The target was the bacterial Tol-Pal system protein YbgF, possibly a single domain of it. Its site was a mostly helical surface of aromatic and amide side chains, with a few loop residues.

Target sequence: MTGDANTDYNAAIALVKDASRQDDAMVAFQNFVKKYPDSTYQPNANYWLGQLNYNKGKKDDAAFYFASVGEELPEIAKSA

Starting antibody Fv: VH: QITLKESGPTLVKPTQTLTLTCTVSGFSLTSYDVHWIRQPPGKALEWLGVIFHFGFKRYNAAFMSRLTITKDNSKNQVVLTMNNMDPVDTATYYCARTDTLDQYLDYWGQGTLVTVSS VL: DIQMTQSPSSLSASVGDRVTITCKASQDIGDMLAWYQQKPGKAPKLLIYDASNRYTGVPDRFSGSGYGTDFTFTISSLQPEDIATYFCQQSNIFPYTFGQGTKLEIK

Backbone model:
Amino acid sequence: MTGDANTDYNAAIALVKDASRQDDAMVAFQNFVKKYPDSTYQPNANYWLGQLNYNKGKKDDAAFYFASVGEELPEIAKSA
Amino acid sequence: QITLKESGPTLVKPTQTLTLTCTVSGFSLTSYDVHWIRQPPGKALEWLGVIFHFGFKRYNAAFMSRLTITKDNSKNQVVLTMNNMDPVDTATYYCARTDTLDQYLDYWGQGTLVTVSS
Amino acid sequence: DIQMTQSPSSLSASVGDRVTITCKASQDIGDMLAWYQQKPGKAPKLLIYDASNRYTGVPDRFSGSGYGTDFTFTISSLQPEDIATYFCQQSNIFPYTFGQGTKLEIK
């Protein structure tokens, strides 16, 4: 990790694109989301973590990361 | 054969709600993400949002307050709803897909022109 | 949001010419750039992904290069059927953004 979110994100992406390095990609994105909690890359990093965990059969971990990707608009008043 | 097809009204009055349906074939909505993109006449493409294979959504902030994307995996349908239409929203609306590990739009629907006028 | 700036906005060239279109990103996007061809009245068609990879079935005359902020799309020998508007698109960060397009005409 370089201290620059843009550089560190792009380095992690390069690992995703190498099929032999996807475990390294997972570690890189895990480190990224911890190091840069306010980065505008957070949704994208969580997408990759979700997908990497999903492909390894870790559905609960994948669901956790996927939930951090989406934006849910508040529903107009629900019937109560 | 992989296809996406947009359907819905072609004429909408200002303030009305637009509802468009993207019907897909040849792939599963549980395995691919579907995006909505629009193109005003003679202008650049604008990304509206995505519904992911896992069911969550992300929207372009410029449209977020009036945009909803939903899907029904069993019907192979993705639905765009856009409230409070204005003449500036006149555009051709496309749905397109991405592979879950690749972030490029490999298949697009033919598009549907939606005109917003009185 | 990442702004994608294409140049030129339009160009006119002869069959057989080498055509070059550039795309500049407002920040480093790595290689997460795609090029699309759009013919009048039709949906965009993917030509190049990850800056330099030809999509399946795309003729060899289409190529792309670049990394970071500066990207180039090239048609090595222009054909009559290449009349279209060409767009770049970044997929590095949400929201995805497109260049304004380059309209290519045959002289």
């Amino acid at each position: 990790m370089t201290g620059d979110a843009n550089t560190d994100y792009n380095a992690a992406i390069a690992l995703v694109k190498d099929a032999s390095r996807q475990d390294d990609a997972m570690v890189a994105f895990q480190n990224f989301v911890k190091k840069y909690p306010d980065s505008t890359y957070q949704p994208n990093a969580n997408y990759w973590l979700g997908q990497l965990n999903y492909n390894k059969g870790k559905k609960d971990d994948a669901a956790f990361y996927f939930a951090s990707v989406g934006e849910e608009l508040p529903e107009i008043a629900k019937s109560a | 054969q992989i296809t996406l097809k947009e359907s819905g009204p072609t004429l909408v009055k200002p303030t009305q709600t637009l509802t468009l349906t993207c019907t897909v074939s040849g792939f599963s909505l549980t395995s691919y993400d579907v995006h909505w993109i629009r193109q005003p006449p003679g202008k650049a493409l604008e990304w509206l949002g995505v519904i992911f294979h896992f069911g969550f959504k992300r929207y372009n902030a410029a449209f977020m307050s009036r945009l909803t994307i939903t899907k029904d995996n069993s019907k192979n349908q993705v639905v765009l709803t856009m409230n409070n239409m204005d003449p500036v929203d006149t555009a051709t609306y496309y749905c397109a897909r991405t592979d879950t590990l690749d972030q490029y739009l490999d298949y697009w629907g033919q598009g549907t022109l939606v005109t917003v006028s009185s | 949001d990442i702004q994608m700036t294409q140049s030129p906005s339009s160009l006119s060239a002869s069959v057989g010419d080498r055509v070059t279109i550039t795309c500049k990103a407002s920040q480093d996007i790595g290689d997460m750039l795609a090029w699309y061809q759009q013919k009048p009245g039709k949906a965009p068609k993917l030509l190049i992904y990850d800056a330099s990879n030809r999509y399946t079935g795309v003729p060899d005359r289409f190529s792309g290069s670049g990394y970071g902020t500066d990207f180039t799309f090239t048609i090595s020998s222009l054909q009559p059927e290449d009349i279209a508007t060409y767009f770049c698109q970044q997929s590095n960060i949400f929201p995805y953004t497109f260049g304004q397009g380059t309209k290519l005409e045959i002289k």

All structures and binding outcomes here were computational predictions, not assay results. Numbering is sequential along each chain. Binder residues are marked heavy or light, and unmarked residues belong to the target. The starting Fv was the first reference.

## Trial 1: heavy F52I

Heavy F52, in CDR-H2, rested against target Y47 and V69. Heavy F52I was predicted to enhance affinity and became the reference. Isoleucine kept Y47 and exchanged V69 for F66, suggesting that a compact hydrophobe fitted better beside these rings.

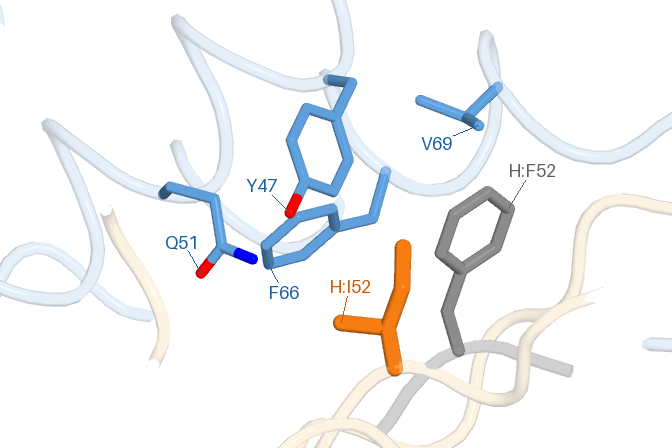
Heavy F52I near Y47, F66 and V69, with the old side chain gray, the new one orange and target residues blue. The close-ups each come from a single predicted structure, whose polar contacts are dashed; some don't hold up in repeat predictions, and the text doesn't count them.

## Trial 2: light D31I, N92D and I93T

Light D31 formed a salt bridge with K17, light N92 hydrogen-bonded to Y9 and N10, and light I93 touched T40, Y41 and N44. Predicted affinity for the variant went down. The salt bridge disappeared, light D92 bonded to Y41 instead of N10, and light T93 bonded to N44. Weaker anchoring at N10 possibly contributed, but no substitution was isolated.

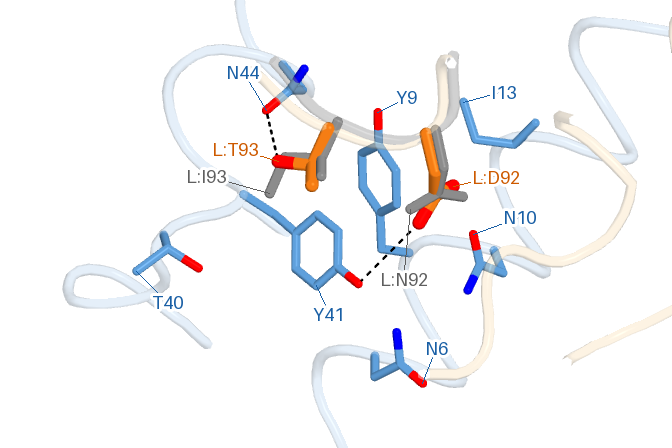
Light N92D and I93T near Y9, N10, Y41 and N44.

## Trial 3: light N92G

The side chain of light N92, in CDR-L3, lay against Y9 and hydrogen-bonded to N10. The glycine variant was expected to bind less avidly than the reference. Only the backbone bond to Y9 survived, implying that the amide side chain mattered.

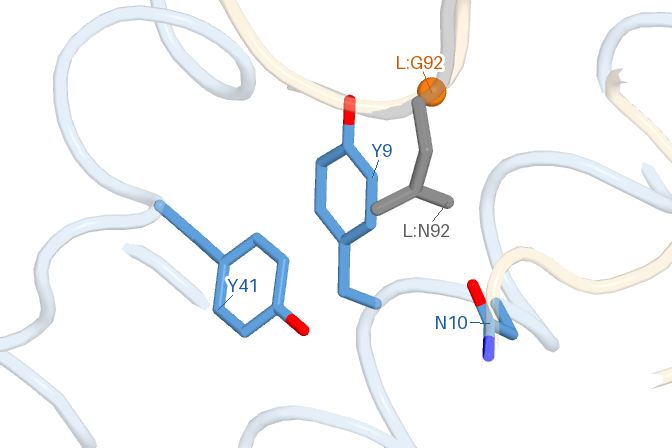
Light N92G near Y9, N10 and Y41.

## Trial 4: heavy F56I

Heavy F56 covered A63, F66 and A67. The predicted affinity conferred by heavy F56I roughly equalled that of the reference, which was retained. Isoleucine met F66 and V69, so a ring appeared unnecessary here.

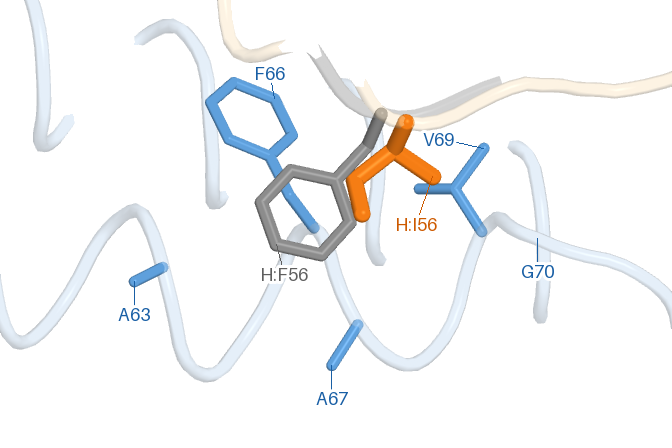
Heavy F56I near A63, F66, A67 and V69.

## Trial 5: heavy I52H

Heavy I52 sat against Y47 and F66. With histidine there, the modelled binder greatly underperformed the reference. Histidine touched only Y47, and the bonds from heavy D33 and heavy T100 to Q51 disappeared. A polar ring probably suited this hydrophobic position poorly.

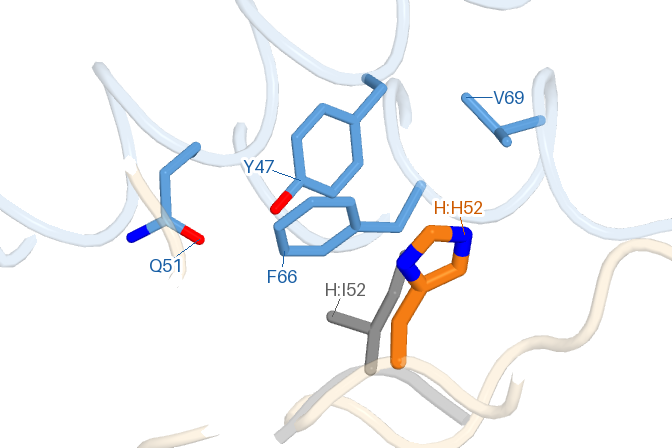
Heavy I52H near Y47, Q51 and F66.

## Trial 6: heavy L101I, light D28E and light I93V

Heavy L101, in CDR-H3, reached V16, W48, Q51 and N55. Light D28 bonded to N6 and N10, and light I93 touched T40, Y41 and N44. After these substitutions, the binder was predicted to bind more loosely. Heavy I101 kept only V16, light E28 lost the side-chain bond to N10, and light V93 traded T40 for Y9. Lost leucine packing was one plausible cause.

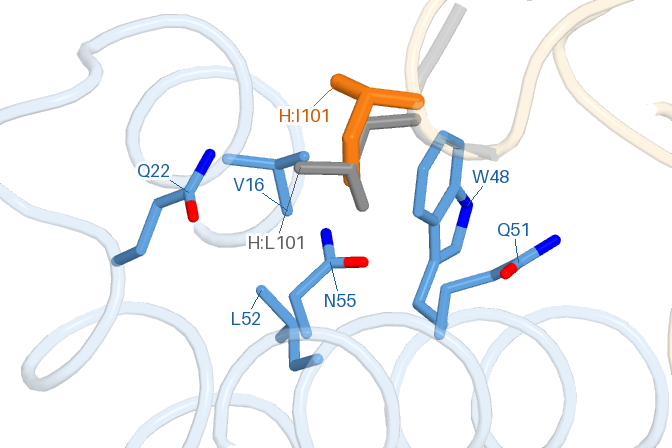
Heavy L101I near V16, W48, Q51 and N55.

## Trial 7: heavy K57N

Heavy K57 formed a salt bridge with loop residue E72. Heavy K57N was predicted to preserve affinity and was not adopted. Asparagine merely grazed E71, suggesting that the charge pair added little.

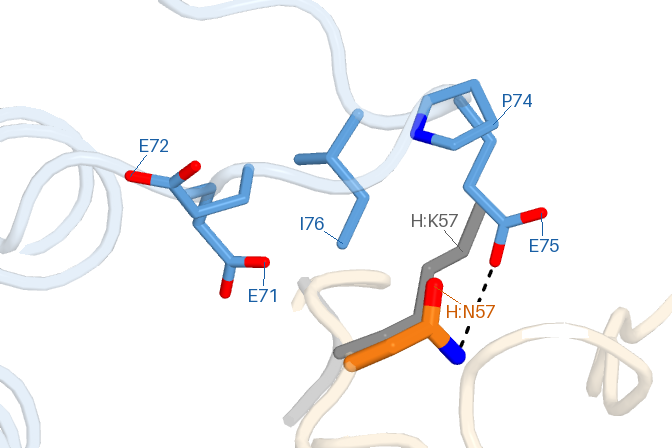
Heavy K57N near E71 and E72.

## Trial 8: heavy H53F

Heavy H53 hydrogen-bonded to Q51 and leaned on Y54 and F66. Predicted affinity for the phenylalanine variant stayed about the same, leaving the reference unchanged. The new ring kept the aromatic contacts without the Q51 bond, which therefore seemed dispensable.

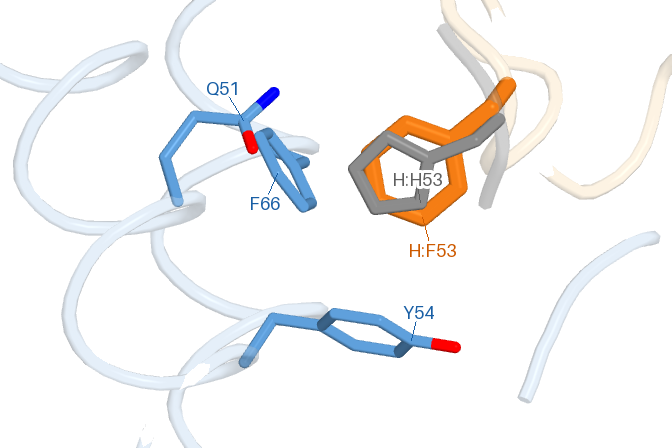
Heavy H53F near Q51, Y54 and F66.

## Trial 9: heavy D33S

Heavy D33, in CDR-H1, hydrogen-bonded to Y47 and Q51. The serine variant was predicted to bind less avidly than the reference. Serine made no lasting contact, probably because it was too short to replace the carboxylate.

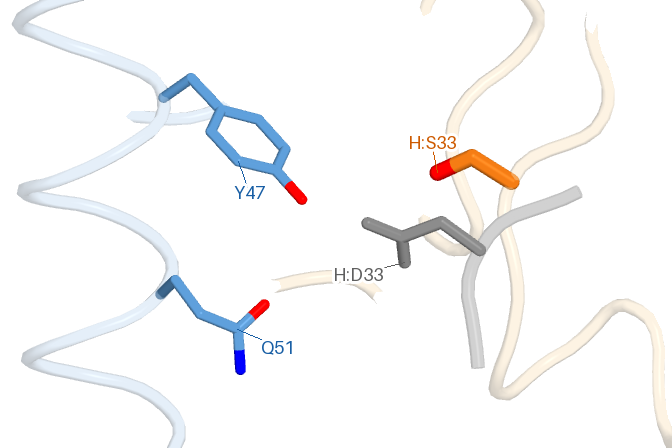
Heavy D33S near Y47 and Q51.

## Trial 10: heavy Y59T

Heavy Y59 only brushed E71. The computed affinity conferred by heavy Y59T about matched that of the reference, which stood. Threonine hydrogen-bonded to E71, perhaps gaining little over the water it would displace.

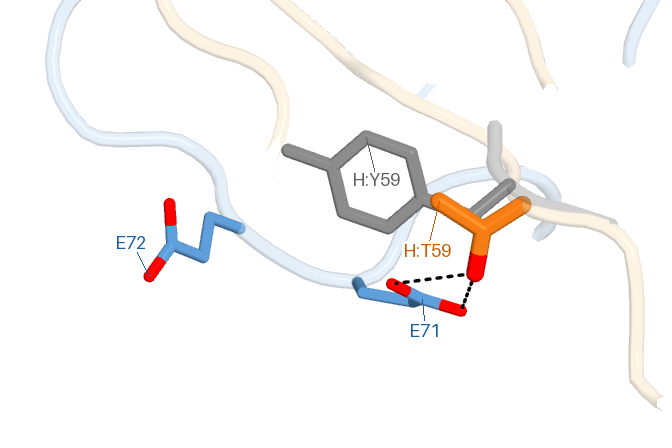
Heavy Y59T near E71 and E72.

## Trial 11: heavy F54D

Heavy F54 lay across Y54, K59, A63 and F66. With aspartate there, the modelled binder performed like the reference and did not replace it. Aspartate retained only F66, and the contacts did not explain this tolerance.

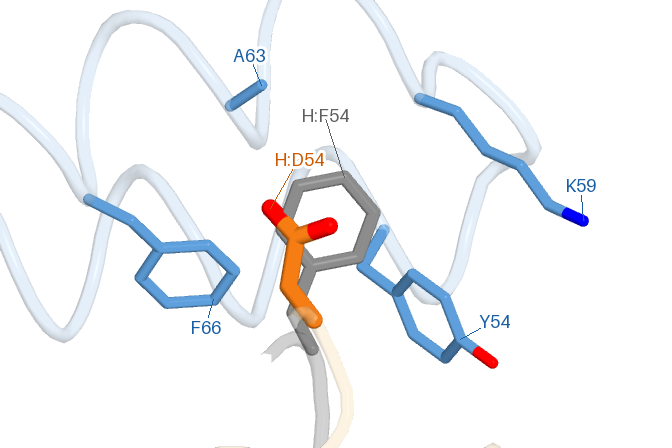
Heavy F54D near Y54, K59, A63 and F66.

## Trial 12: light F94Y

Light F94, in CDR-L3, touched N44 and Y47, with a backbone bond to N44. After light F94Y, the binder was predicted to bind tighter, and it became the reference. Tyrosine kept that bond and settled against P43 and N44, while heavy-chain backbone bonds to Y47 and E71 formed. Its hydroxyl showed no bond to the target, so better seating of the ring was a possible explanation.

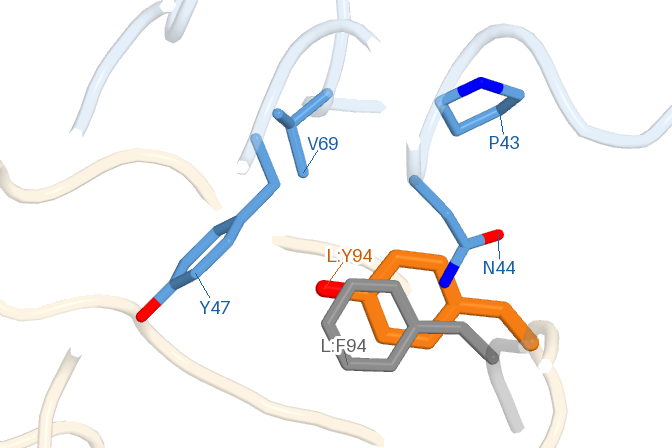
Light F94Y near P43, N44 and Y47.

## Trial 13: heavy D33I, light D28T and light Y94Q

Heavy D33 bonded to Y47, light D28 bonded to N6 and N10, and light Y94 rested on P43 and N44. Together, the substitutions were predicted to reduce affinity sharply. Heavy I33 and light T28 scarcely reached the target, and light Q94 shifted to L73. Losing hydrogen bonds across both chains probably hurt, although individual effects were unresolved.

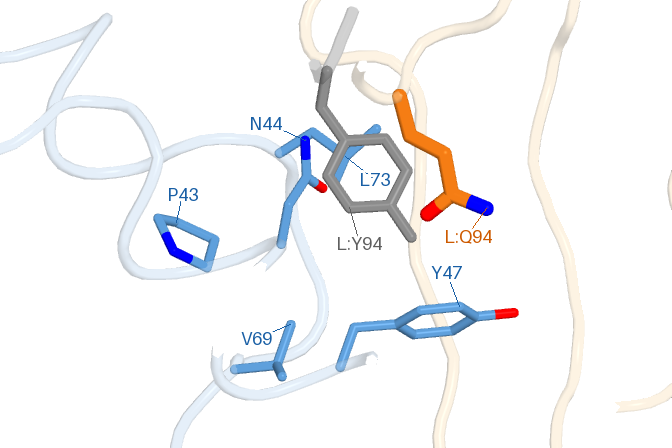
Light Y94Q near P43, N44 and L73.

## Trial 14: heavy D102N

Heavy D102, in CDR-H3, had no stable target contact. Predicted affinity for the asparagine variant was essentially unchanged, and the reference stood. Asparagine also stayed clear of the target, so the charge seemed unimportant.

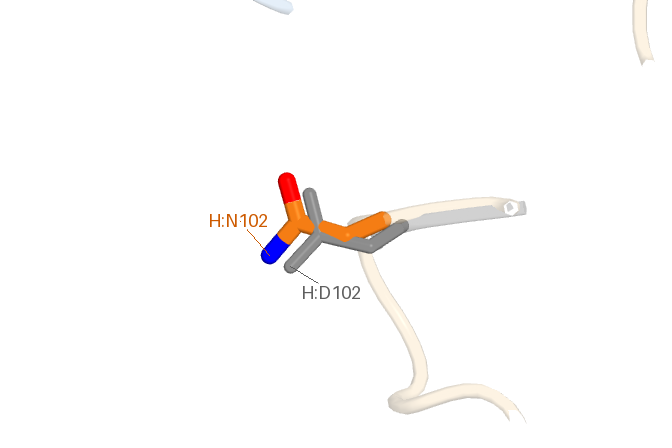
Heavy D102N, with no target residue close enough to draw.

## Trial 15: heavy H53W, light D28F and light I93M

Heavy H53 contacted Q51 and F66, light D28 bonded to N6 and N10, and light I93 touched T40 and Y41. The variant was expected to bind less avidly than the reference. Heavy W53 added Y54 and light M93 kept the same partners, whereas light F28 no longer hydrogen-bonded to N10. That loss or the added bulk may have been responsible.

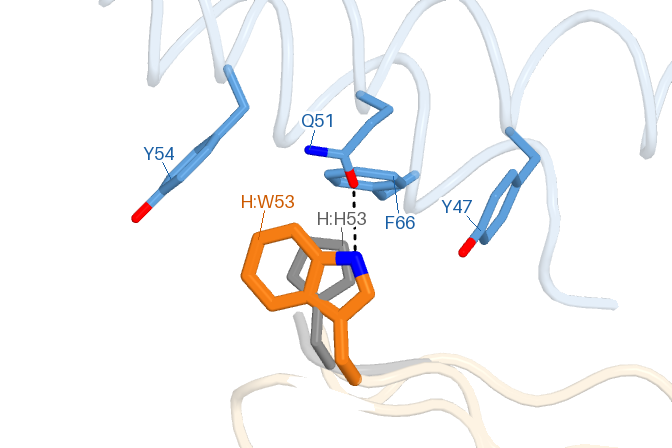
Heavy H53W near Q51, Y54 and F66.

## Trial 16: heavy H53K, T100E and D102N

Heavy H53 contacted Q51 and F66, heavy T100 bonded to Y47 and Q51, and heavy D102 had no consistent partner. With these substitutions, the modelled binder outperformed the reference and replaced it. Heavy K53 kept histidine's contacts and added Y54. Heavy E100 retained the backbone bond to Y47 and touched Q51 without bonding, while heavy N102 remained free.

Lysine's long chain and polar tip may have suited the aromatic rings beside Q51, but no single substitution could be credited. Heavy D102N alone had been neutral.

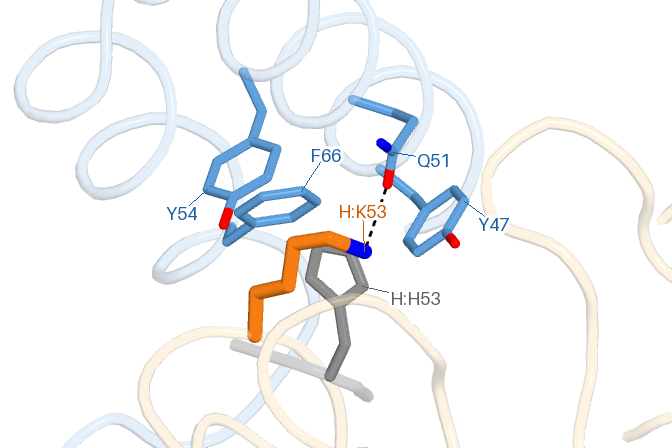
Heavy H53K near Q51, Y54 and F66.

## Trial 17: light D31S

Light D31, in CDR-L1, formed a salt bridge with K17. The expected affinity conferred by light D31S was level with that of the reference, which was kept. Serine lost the contact, possibly at little cost because light D50 also paired with K17.

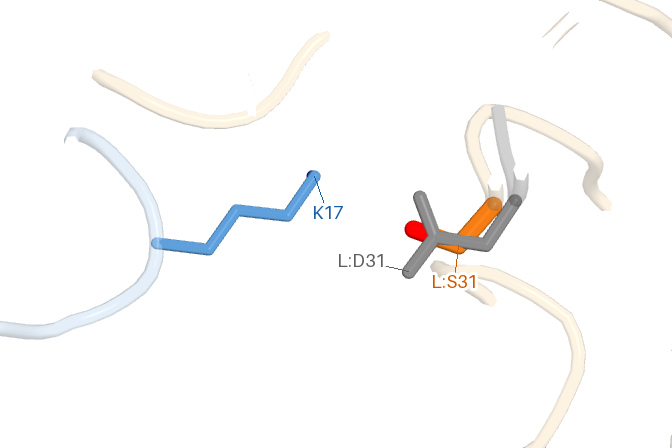
Light D31S near K17.

## Trial 18: light Y94N

Light Y94 lay against P43, N44 and V69, with a backbone bond to N44. After light Y94N, the binder was predicted to bind far more loosely. Asparagine hardly reached N44, and heavy Q103 lost its hold on Y47. The large ring apparently filled this part of the site and helped position CDR-H3.

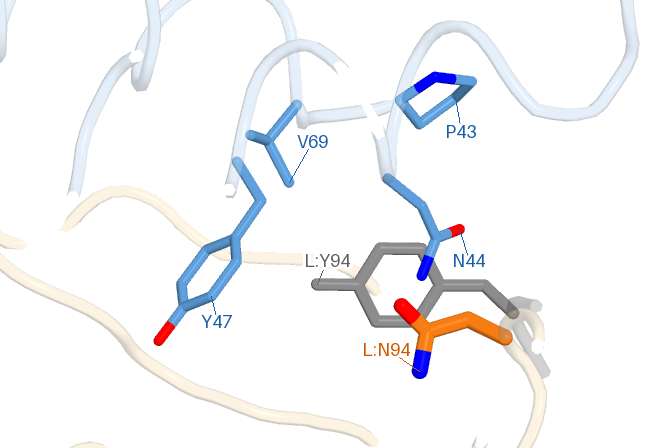
Light Y94N near P43, N44, Y47 and V69.

## Final design

The best design, from trial 16, carried heavy F52I, H53K, T100E and D102N with light F94Y. It was predicted to bind far better than the starting Fv, and its interface was modelled with confidence.

Final sequence: VH: QITLKESGPTLVKPTQTLTLTCTVSGFSLTSYDVHWIRQPPGKALEWLGVIIKFGFKRYNAAFMSRLTITKDNSKNQVVLTMNNMDPVDTATYYCARTDELNQYLDYWGQGTLVTVSS VL: DIQMTQSPSSLSASVGDRVTITCKASQDIGDMLAWYQQKPGKAPKLLIYDASNRYTGVPDRFSGSGYGTDFTFTISSLQPEDIATYFCQQSNIYPYTFGQGTKLEIK

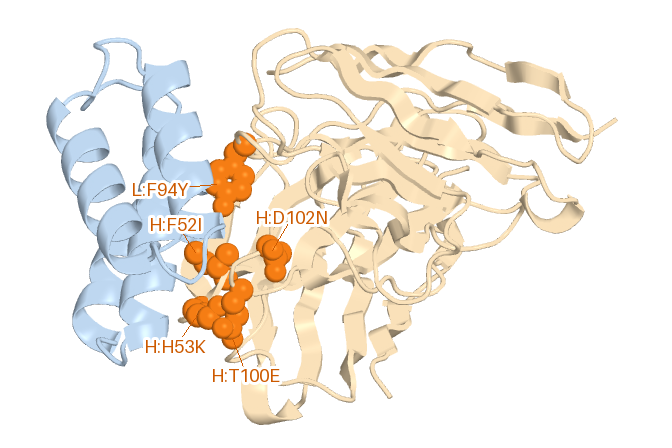
The final complex, with the target pale blue, the binder pale orange and side chains that differ from the start as orange spheres.

## What the target favored

The predictions favored an aromatic ring at light 94, preferably tyrosine, against P43 and N44. Around Y47 they favored a compact hydrophobe at heavy 52 and a hydrogen-bonding aspartate at heavy 33, while asparagine at light 92 suited Y9 and N10. Support for heavy K53, heavy E100, heavy L101 and light D28 came only from combined substitutions.

Individual changes at heavy 53, 54, 56, 57, 59 and 102 and light 31 were tolerated, even where a salt bridge was lost. The predictions argued most strongly against histidine at heavy 52 and a small polar residue at light 94, and also against shortening heavy 33 or light 92.